# Side-chain edits at a nanobody interface with a bacterial effector binding domain

The starting design is a 121-residue nanobody (VHH) modelled against a bacterial transcription activator effector binding domain-containing protein from Pseudomonadota. All structures and changes in binding described here are computed predictions, not laboratory measurements.

Target sequence: MDRKTVEPMTVLYATQELTIPEVGRYAEKYLPELMAQAKQRDLKVVGPWVFISYQLPKNGKDRYRVEFCLPIAPADNPVAGAFPIKSLGQFSCAFVPYHGGLRQLFSQGYQPLVRDMVAAKMAFTGESREVYHAWNGPNSPDNRVEIQFGVA

Starting design: EVQLVESGGGVVQPGGSLRLSCAASGFTISDGVMSWVRQAPGKGPEWVSSIISMFNLTLYADSVKGRFTISRDNSKNTLYLQMNSLRPEDTALYYCARDKNLLSLGDFDVSSQGTLVTVSS

Predicted structure:
């Protein structure tokens, strides 16, 4: 586990209340639509997908809010469209890289991060992020996902 | 109605063992973060151990690491604390609780009444 401050960014995004097992289905819905909107509105994509969770739940049954975010270059007076644009400020986080398929994301990605945060007595802010540096399908061993937990 | 009922406390010699049980009703223990907490006479609550089922993660306070084991039996909806190599400083009221949030150790929305563990010669 390491710590860093994520620099501010501008995102085109979709928001959804869902359960953890539903994340894949809504990503399949929104990610193509967000890419199409970026192209239609001449927005320059500058970074990997960022999924932001607000109050990540204790189980797969509780509903919570997720933002599916596409980082874009700032633009003066961007054309309005079907999806909103917002600025994200600095984000102080504890983070770990995870390489592998999504089946073991929680047990092999989230687990060491949470273990280390508890040992270090860090205060979780309730905002967490998954940054998809490489995506090759849910079962691929070649995925690179960075798990970030906000810290005070 | 959500309820936690603990059992298994008692008097034991130093070096002895006890197993505490905590039966849950009104919710499924694997859907939450479950904890054991203790309160020694004249002291505030001390977090002992947690199990986070979603991550397959068990956590322990440094004072009990290697001596205590948290576990669950989902078929009985029951949480356990196996306490080995007990010391006089382990004397406390022990209770189980459900954490309010994912990483809110010490902030509970349901707790049991507690069972007394006394470690003395």
């Amino acid at each position: 586990m390491d710590r860093k401050t994520v620099e501010p960014m501008t995102v085109l995004y979709a928001t959804q209340e869902l359960t953890i097992p539903e994340v894949g289905r809504y990503a399949e819905k929104y990610l193509p639509e967000l890419m199409a909107q970026a192209k239609q509105r001449d927005l320059k994509v500058v970074g990997p997908w960022v999924f932001i969770s607000y109050q990540l739940p204790k189980n797969g049954k509780d509903r919570y809010r997720v933002e599916f975010c596409l980082p874009i270059a700032p633009a003066d007076n961007p054309v309005a469209g079907a999806f909103p644009i917002k600025s994200l400020g600095q984000f102080s986080c504890a983070f770990v890289p995870y390489h592998g398929g999504l089946r073991q994301l929680f047990s092999q990605g989230y687990q060491p991060l949470v273990r280390d945060m508890v040992a270090a007595k860090m205060a979780f802010t309730g905002e967490s992020r998954e940054v998809y540096h490489a995506w090759n399908g849910p079962n691929s061993p070649d995925n690179r996902v960075e798990i970030q937990f906000g810290v005070a | 109605e959500v309820q936690l009922v603990e059992s298994g406390g008692g008097v034991v010699q130093p070096g002895g063992s006890l197993r505490l049980s905590c039966a849950a009703s009104g919710f499924t223990i694997s859907d939450g973060v479950m904890s054991w907490v203790r309160q020694a006479p004249g002291k505030g609550p001390e977090w002992v151990s947690s199990i986070i089922s979603m991550f397959n993660l068990t956590l322990y306070a440094d004072s009990v690491k290697g001596r205590f084991t948290i576990s669950r039996d989902n078929s009985k909806n029951t949480l356990y604390l196996q306490m080995n190599s007990l010391r006089p400083e382990d004397t406390a009221l022990y209770y189980c609780a459900r954490d309010k949030n994912l990483l809110s150790l010490g902030d509970f929305d349901v707790s049991s009444q507690g069972t007394l563990v006394t470690v003395s010669s």

Residues are numbered sequentially along each chain, without an antibody scheme. Binder residues F55, L57, L59, L103 and L105 cover a largely hydrophobic, helical surface running from target F106 to V118. Binder D31, V33, D99 and L102 meet a lysine-bearing loop spanning target L56 to K61, and binder M54 bridges the two regions. Each variant is compared with the parent sequence, meaning the best design up to that point.

## F55W

Next to the parent sequence, the F55W variant is predicted to bind far worse. Binder F55 rests against target F106, Y110, Q111 and V114, with a backbone hydrogen bond to Q111. Tryptophan yields no reliable binding pose, which suggests that its larger ring system does not fit here.

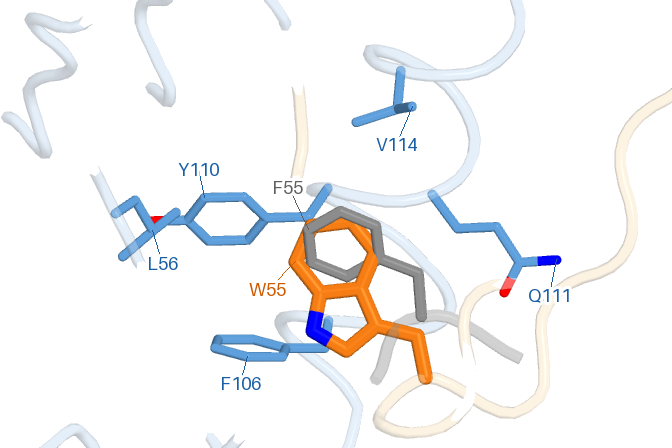
Binder edit F55W, with the old side chain in gray, the new one in orange and target L56, F106, Y110, Q111 and V114 in blue. Only one of the repeated predictions is pictured each time, with dashes for its possible hydrogen bonds; the text follows the consensus of the predictions, so the two can differ.

## M54Y

The edit modelled here is M54Y, and it appears to impair binding severely. The methionine lies among target I20, K58, N59 and F106, whereas the tyrosine variant cannot be placed with confidence. A rigid, bulky ring may be unable to follow the space that a flexible chain fills.

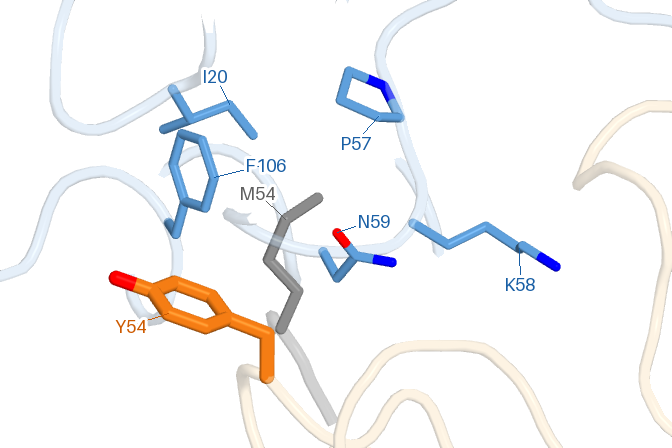
M54Y laid onto the parent's pose, with target I20, P57, K58, N59 and F106.

## N56D

For the N56D variant, we would expect much stronger binding than for the parent sequence, and the edit is carried forward. Asparagine and aspartate are similar in shape, and both make a backbone hydrogen bond to target Q111. The edit adds a negative charge, but the unchanged contact does not explain the gain.

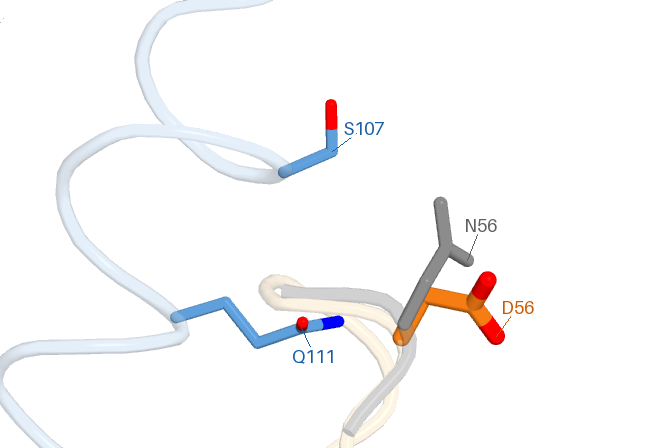
N56D beside target S107 and Q111.

## L57Y

Compared with the parent sequence, which now carries D56, the L57Y variant has far weaker predicted binding. The leucine lies along target Q111, V114 and R115, and no dependable complex emerges with tyrosine. The aromatic ring probably matches this helical surface less well than a branched aliphatic chain.

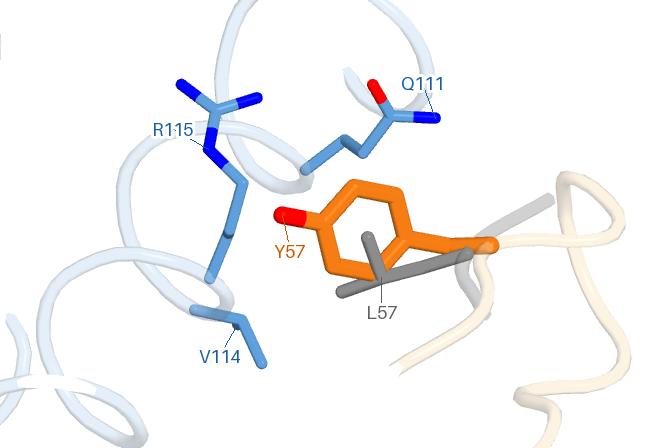
L57Y superimposed on the parent's pose, with target Q111, V114 and R115.

## V33D

When V33D is modelled, it appears to weaken binding. Valine sits against target K58, which aspartate only grazes, and binder D31 also stops packing against target N59. Although an acid beside a lysine looks attractive, no salt bridge forms, so nonpolar contact with the lysine seems the more useful interaction here.

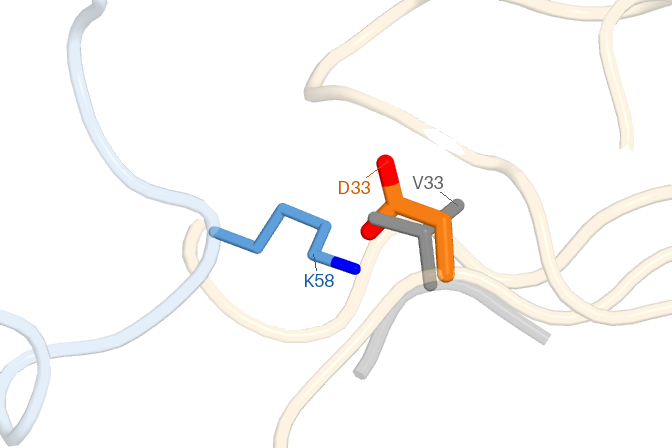
V33D next to target K58.

## L57V

We would expect the L57V variant to bind much more weakly than the parent sequence. Leucine's contacts with target Q111, V114 and R115 give way to an uncertain pose. Valine is also hydrophobic, but it is shorter and branches nearer the backbone, so it may not reach the helix.

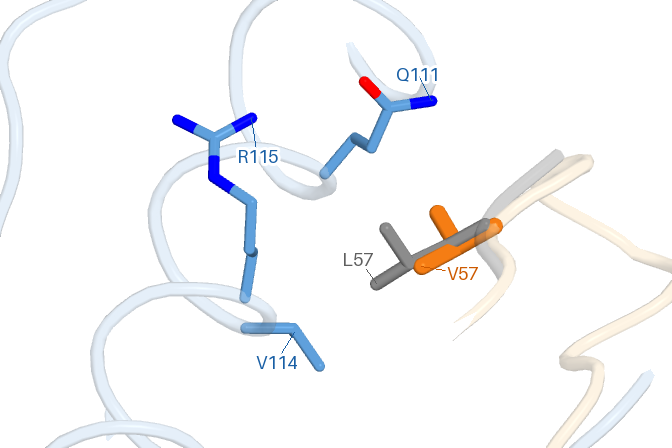
L57V laid onto the parent's pose, with target Q111, V114 and R115.

## L103F

Relative to the parent sequence, the L103F variant is computed to bind far worse. Binder L103 nestles against target V114, F124 and F149, while the variant has no trustworthy placement. Phenylalanine suits such neighbours chemically, so its size and flat shape are the likelier problem.

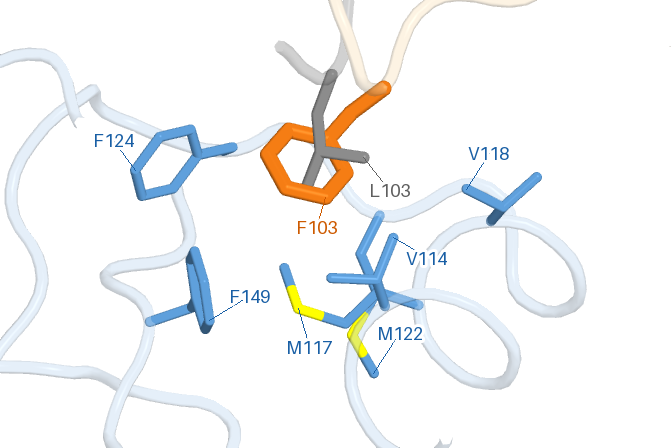
L103F among target V114, M117, V118, M122, F124 and F149.

## D31E

In this case D31E is modelled, and it appears to impair binding greatly. Binder D31 packs against target N59 and K61, with a backbone hydrogen bond to the former and a salt bridge to the latter. Glutamate keeps the interactions with K61 but loses those with N59, and binder V33 no longer packs against target K58. The extra methylene may preserve the charge pair at the cost of a close fit to the loop.

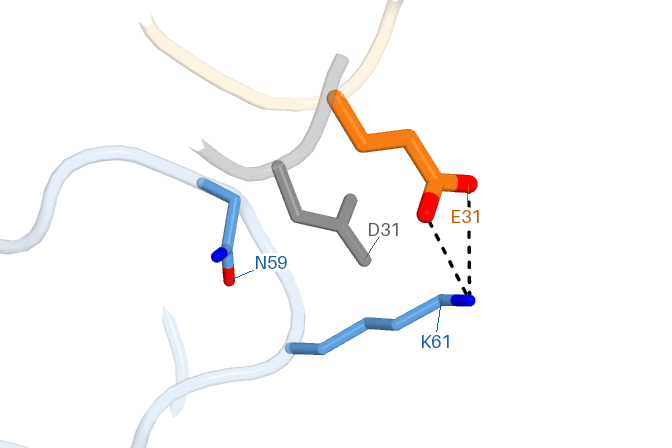
D31E beside target N59 and K61.

## K100E

For the K100E variant, expected binding is far below that of the parent sequence. Binder K100 only brushes target K58, yet glutamate, which might seem a natural partner for that lysine, leaves the pose unresolved. So slight a contact does not account for the loss.

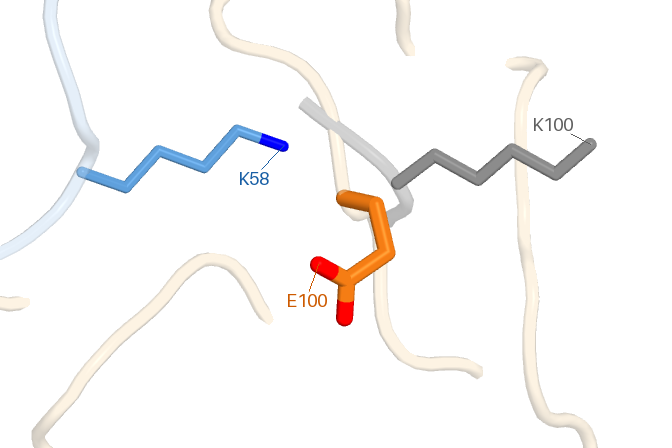
K100E near target K58.

## L57D

Against the parent sequence, the L57D variant is predicted to bind far worse. Leucine's packing with target Q111, V114 and R115 is replaced by no credible arrangement. Aspartate is short and costly to strip of water, and the nearby arginine apparently cannot compensate for the missing hydrophobic surface.

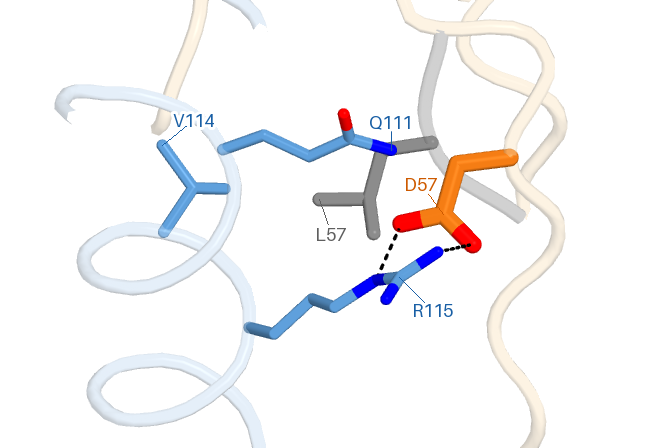
L57D with target Q111, V114 and R115.

## L102N

Modelling L102N suggests a severe loss of binding. Binder L102 leans on target L56 and K58, and the asparagine variant finds no convincing pose. A polar amide of similar size is presumably a poor partner for a leucine and the hydrocarbon stem of a lysine.

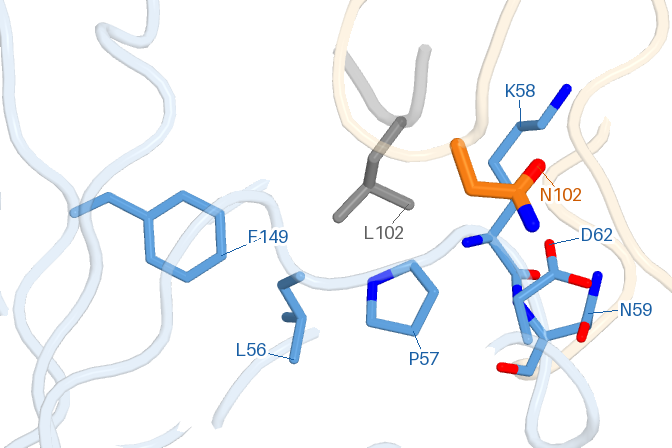
L102N overlaid on the parent's pose, with target L56, P57, K58, N59, D62 and F149.

## F55L

With F55L, we would expect binding to be much weaker than the parent sequence's. The phenyl ring spans target F106, Y110, Q111 and V114, whereas leucine gives no well-defined complex. Hydrophobicity alone seems insufficient, perhaps because leucine lacks a broad, flat face to offer the target's aromatic residues.

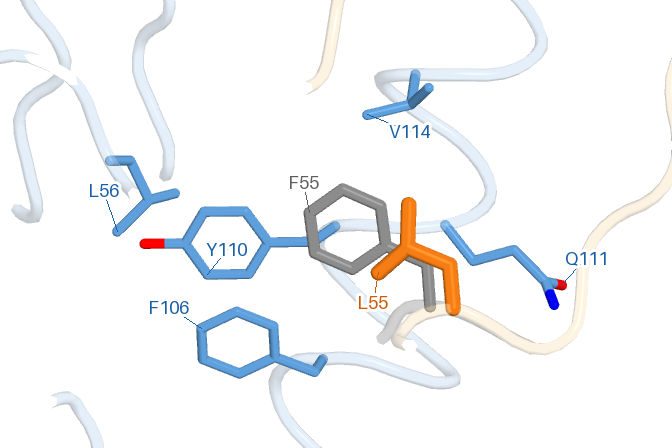
F55L among target L56, F106, Y110, Q111 and V114.

## F55T

Next to the parent sequence, the F55T variant also binds far worse in prediction. Threonine removes the ring that meets target F106, Y110, Q111 and V114, and the binder's position becomes uncertain. This small, partly polar residue would probably leave much of the patch uncovered.

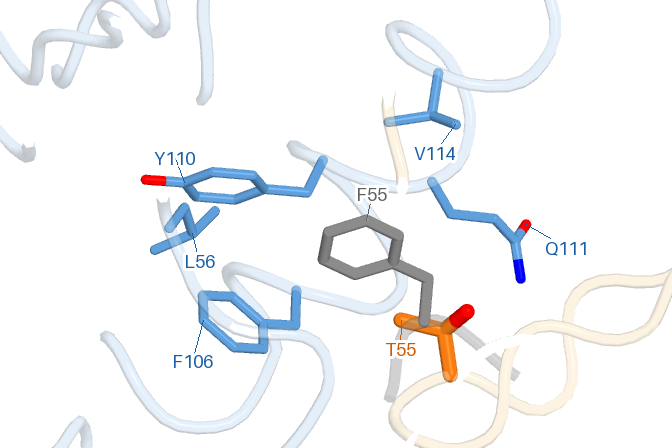
F55T laid onto the parent's pose, with target L56, F106, Y110, Q111 and V114.

## D31S

The modelled edit is D31S, and it appears to reduce binding sharply. Aspartate engages target N59 and K61, while serine cannot form the salt bridge and gives no reliable pose. Taken with D31E, this suggests that the position needs both a negative charge and a short reach.

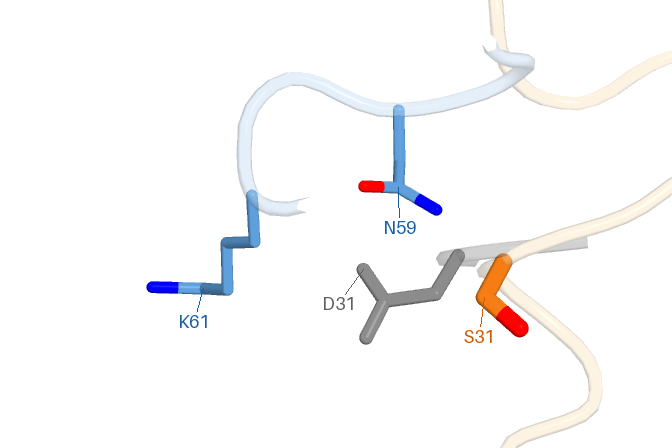
D31S beside target N59 and K61.

## S104N

For the S104N variant, we would expect stronger binding than for the parent sequence, and the edit is kept alongside N56D. Serine has no consistent contact with the target. Asparagine packs against target F124 and hydrogen-bonds to its backbone, while binder M54 gains contacts with target L56 and P57. The longer side chain plausibly reaches a backbone group that serine cannot.

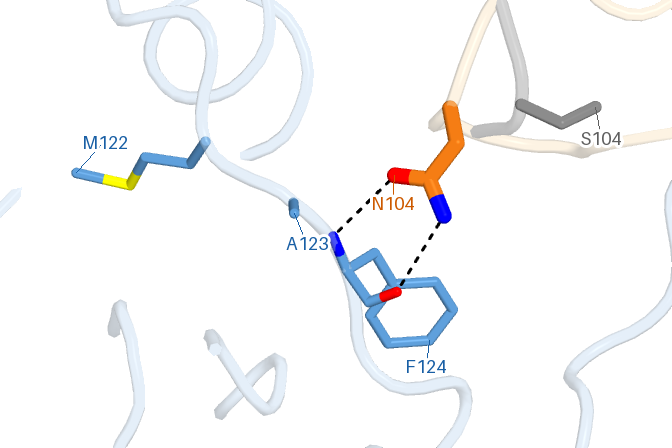
S104N with target M122, A123 and F124.

## G32Y

Compared with the updated parent sequence, the G32Y variant is predicted to bind far worse. Binder G32 makes only glancing contact with target K58, and the tyrosine variant cannot be positioned reliably. There may be no room for a ring, or the binder loop may depend on glycine's backbone freedom.

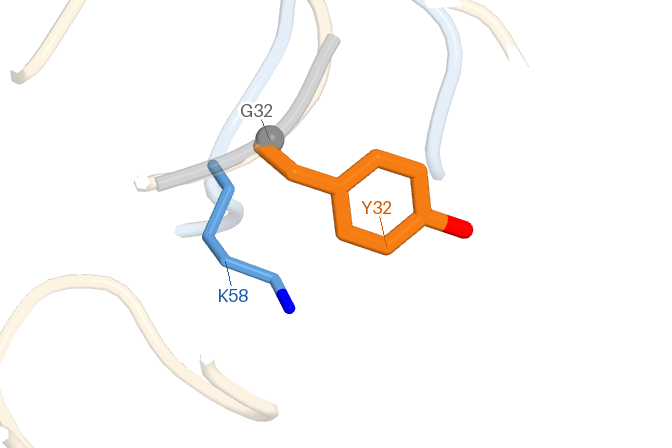
G32Y superimposed on the parent's pose, with target K58.

## M54L

Here M54L is modelled, and it appears to enhance binding, so it joins the parent sequence. Leucine retains methionine's contacts with target I20, K58, N59 and F106 but gives up those with L56 and P57. The contacts therefore do not explain the gain. Leucine may lose less flexibility on binding than methionine while avoiding the bulk of tyrosine.

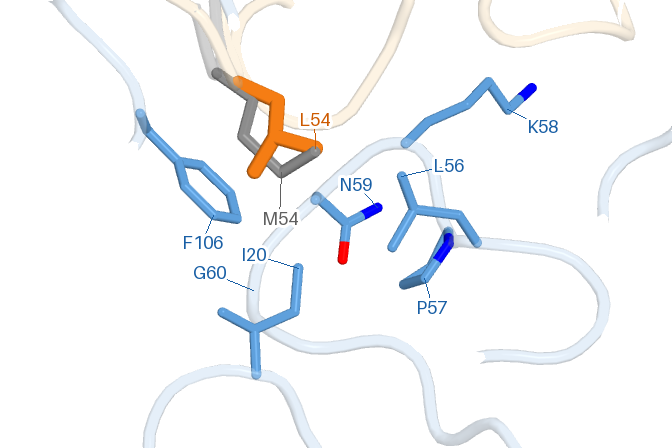
M54L among target I20, F106 and the loop from L56 to G60.

## D56S

We would expect the D56S variant to bind about as well as the parent sequence, which keeps D56. Serine preserves the backbone hydrogen bond to target Q111. Elsewhere, binder L105 gains contact with target V118, and binder R98 is no longer close to the like-charged target K58, without net benefit. A negative charge thus seems unnecessary at this position.

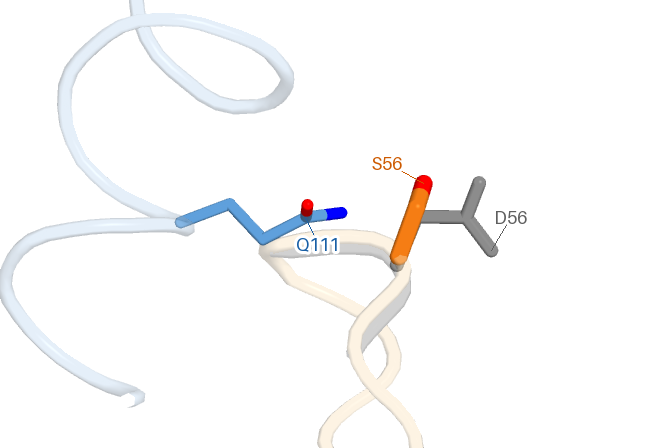
D56S beside target Q111.

## N56D, S104N and M54L together

The best design overall combines N56D, S104N and M54L. Its interface is modelled with confidence, and it is predicted to bind far better than the starting design.

Final design: EVQLVESGGGVVQPGGSLRLSCAASGFTISDGVMSWVRQAPGKGPEWVSSIISLFDLTLYADSVKGRFTISRDNSKNTLYLQMNSLRPEDTALYYCARDKNLLNLGDFDVSSQGTLVTVSS

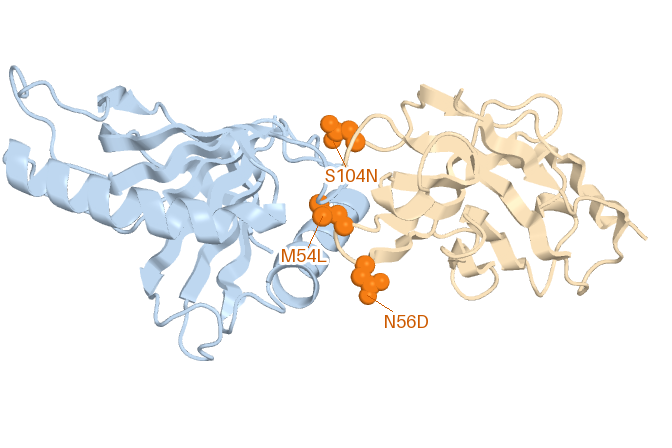
The final complex, with the target in pale blue, the binder in pale orange and the side chains changed by M54L, N56D and S104N as orange spheres.

The predictions favor a closely fitted hydrophobic core on the binder. Phenylalanine at 55 covers target F106, Y110, Q111 and V114, leucine at 57 follows the helix, and leucine at 103 meets target V114, M117, F124 and F149. Leucine is also preferred at 54, between target I20, F106 and the loop, and at 102, against target L56 and K58. Binder L59 extends this surface to target R115 and V118, although no variant tests it.

Around the core, the predictions favor aspartate at binder position 31 for target N59 and K61, valine at 33 against target K58, and asparagine at 104 for the backbone of target F124. Aspartate and serine serve about equally at binder position 56, and binder D99 and K100 hold target K58 through backbone hydrogen bonds. The changes to avoid in the binder are added aromatic bulk at 32, 54, 55, 57 or 103, smaller residues at 55 or 57, a polar amide at 102, and a longer or uncharged residue at 31. New acids at 33, 57 or 100 are likewise disfavored, even though each lies near a positive charge on the target.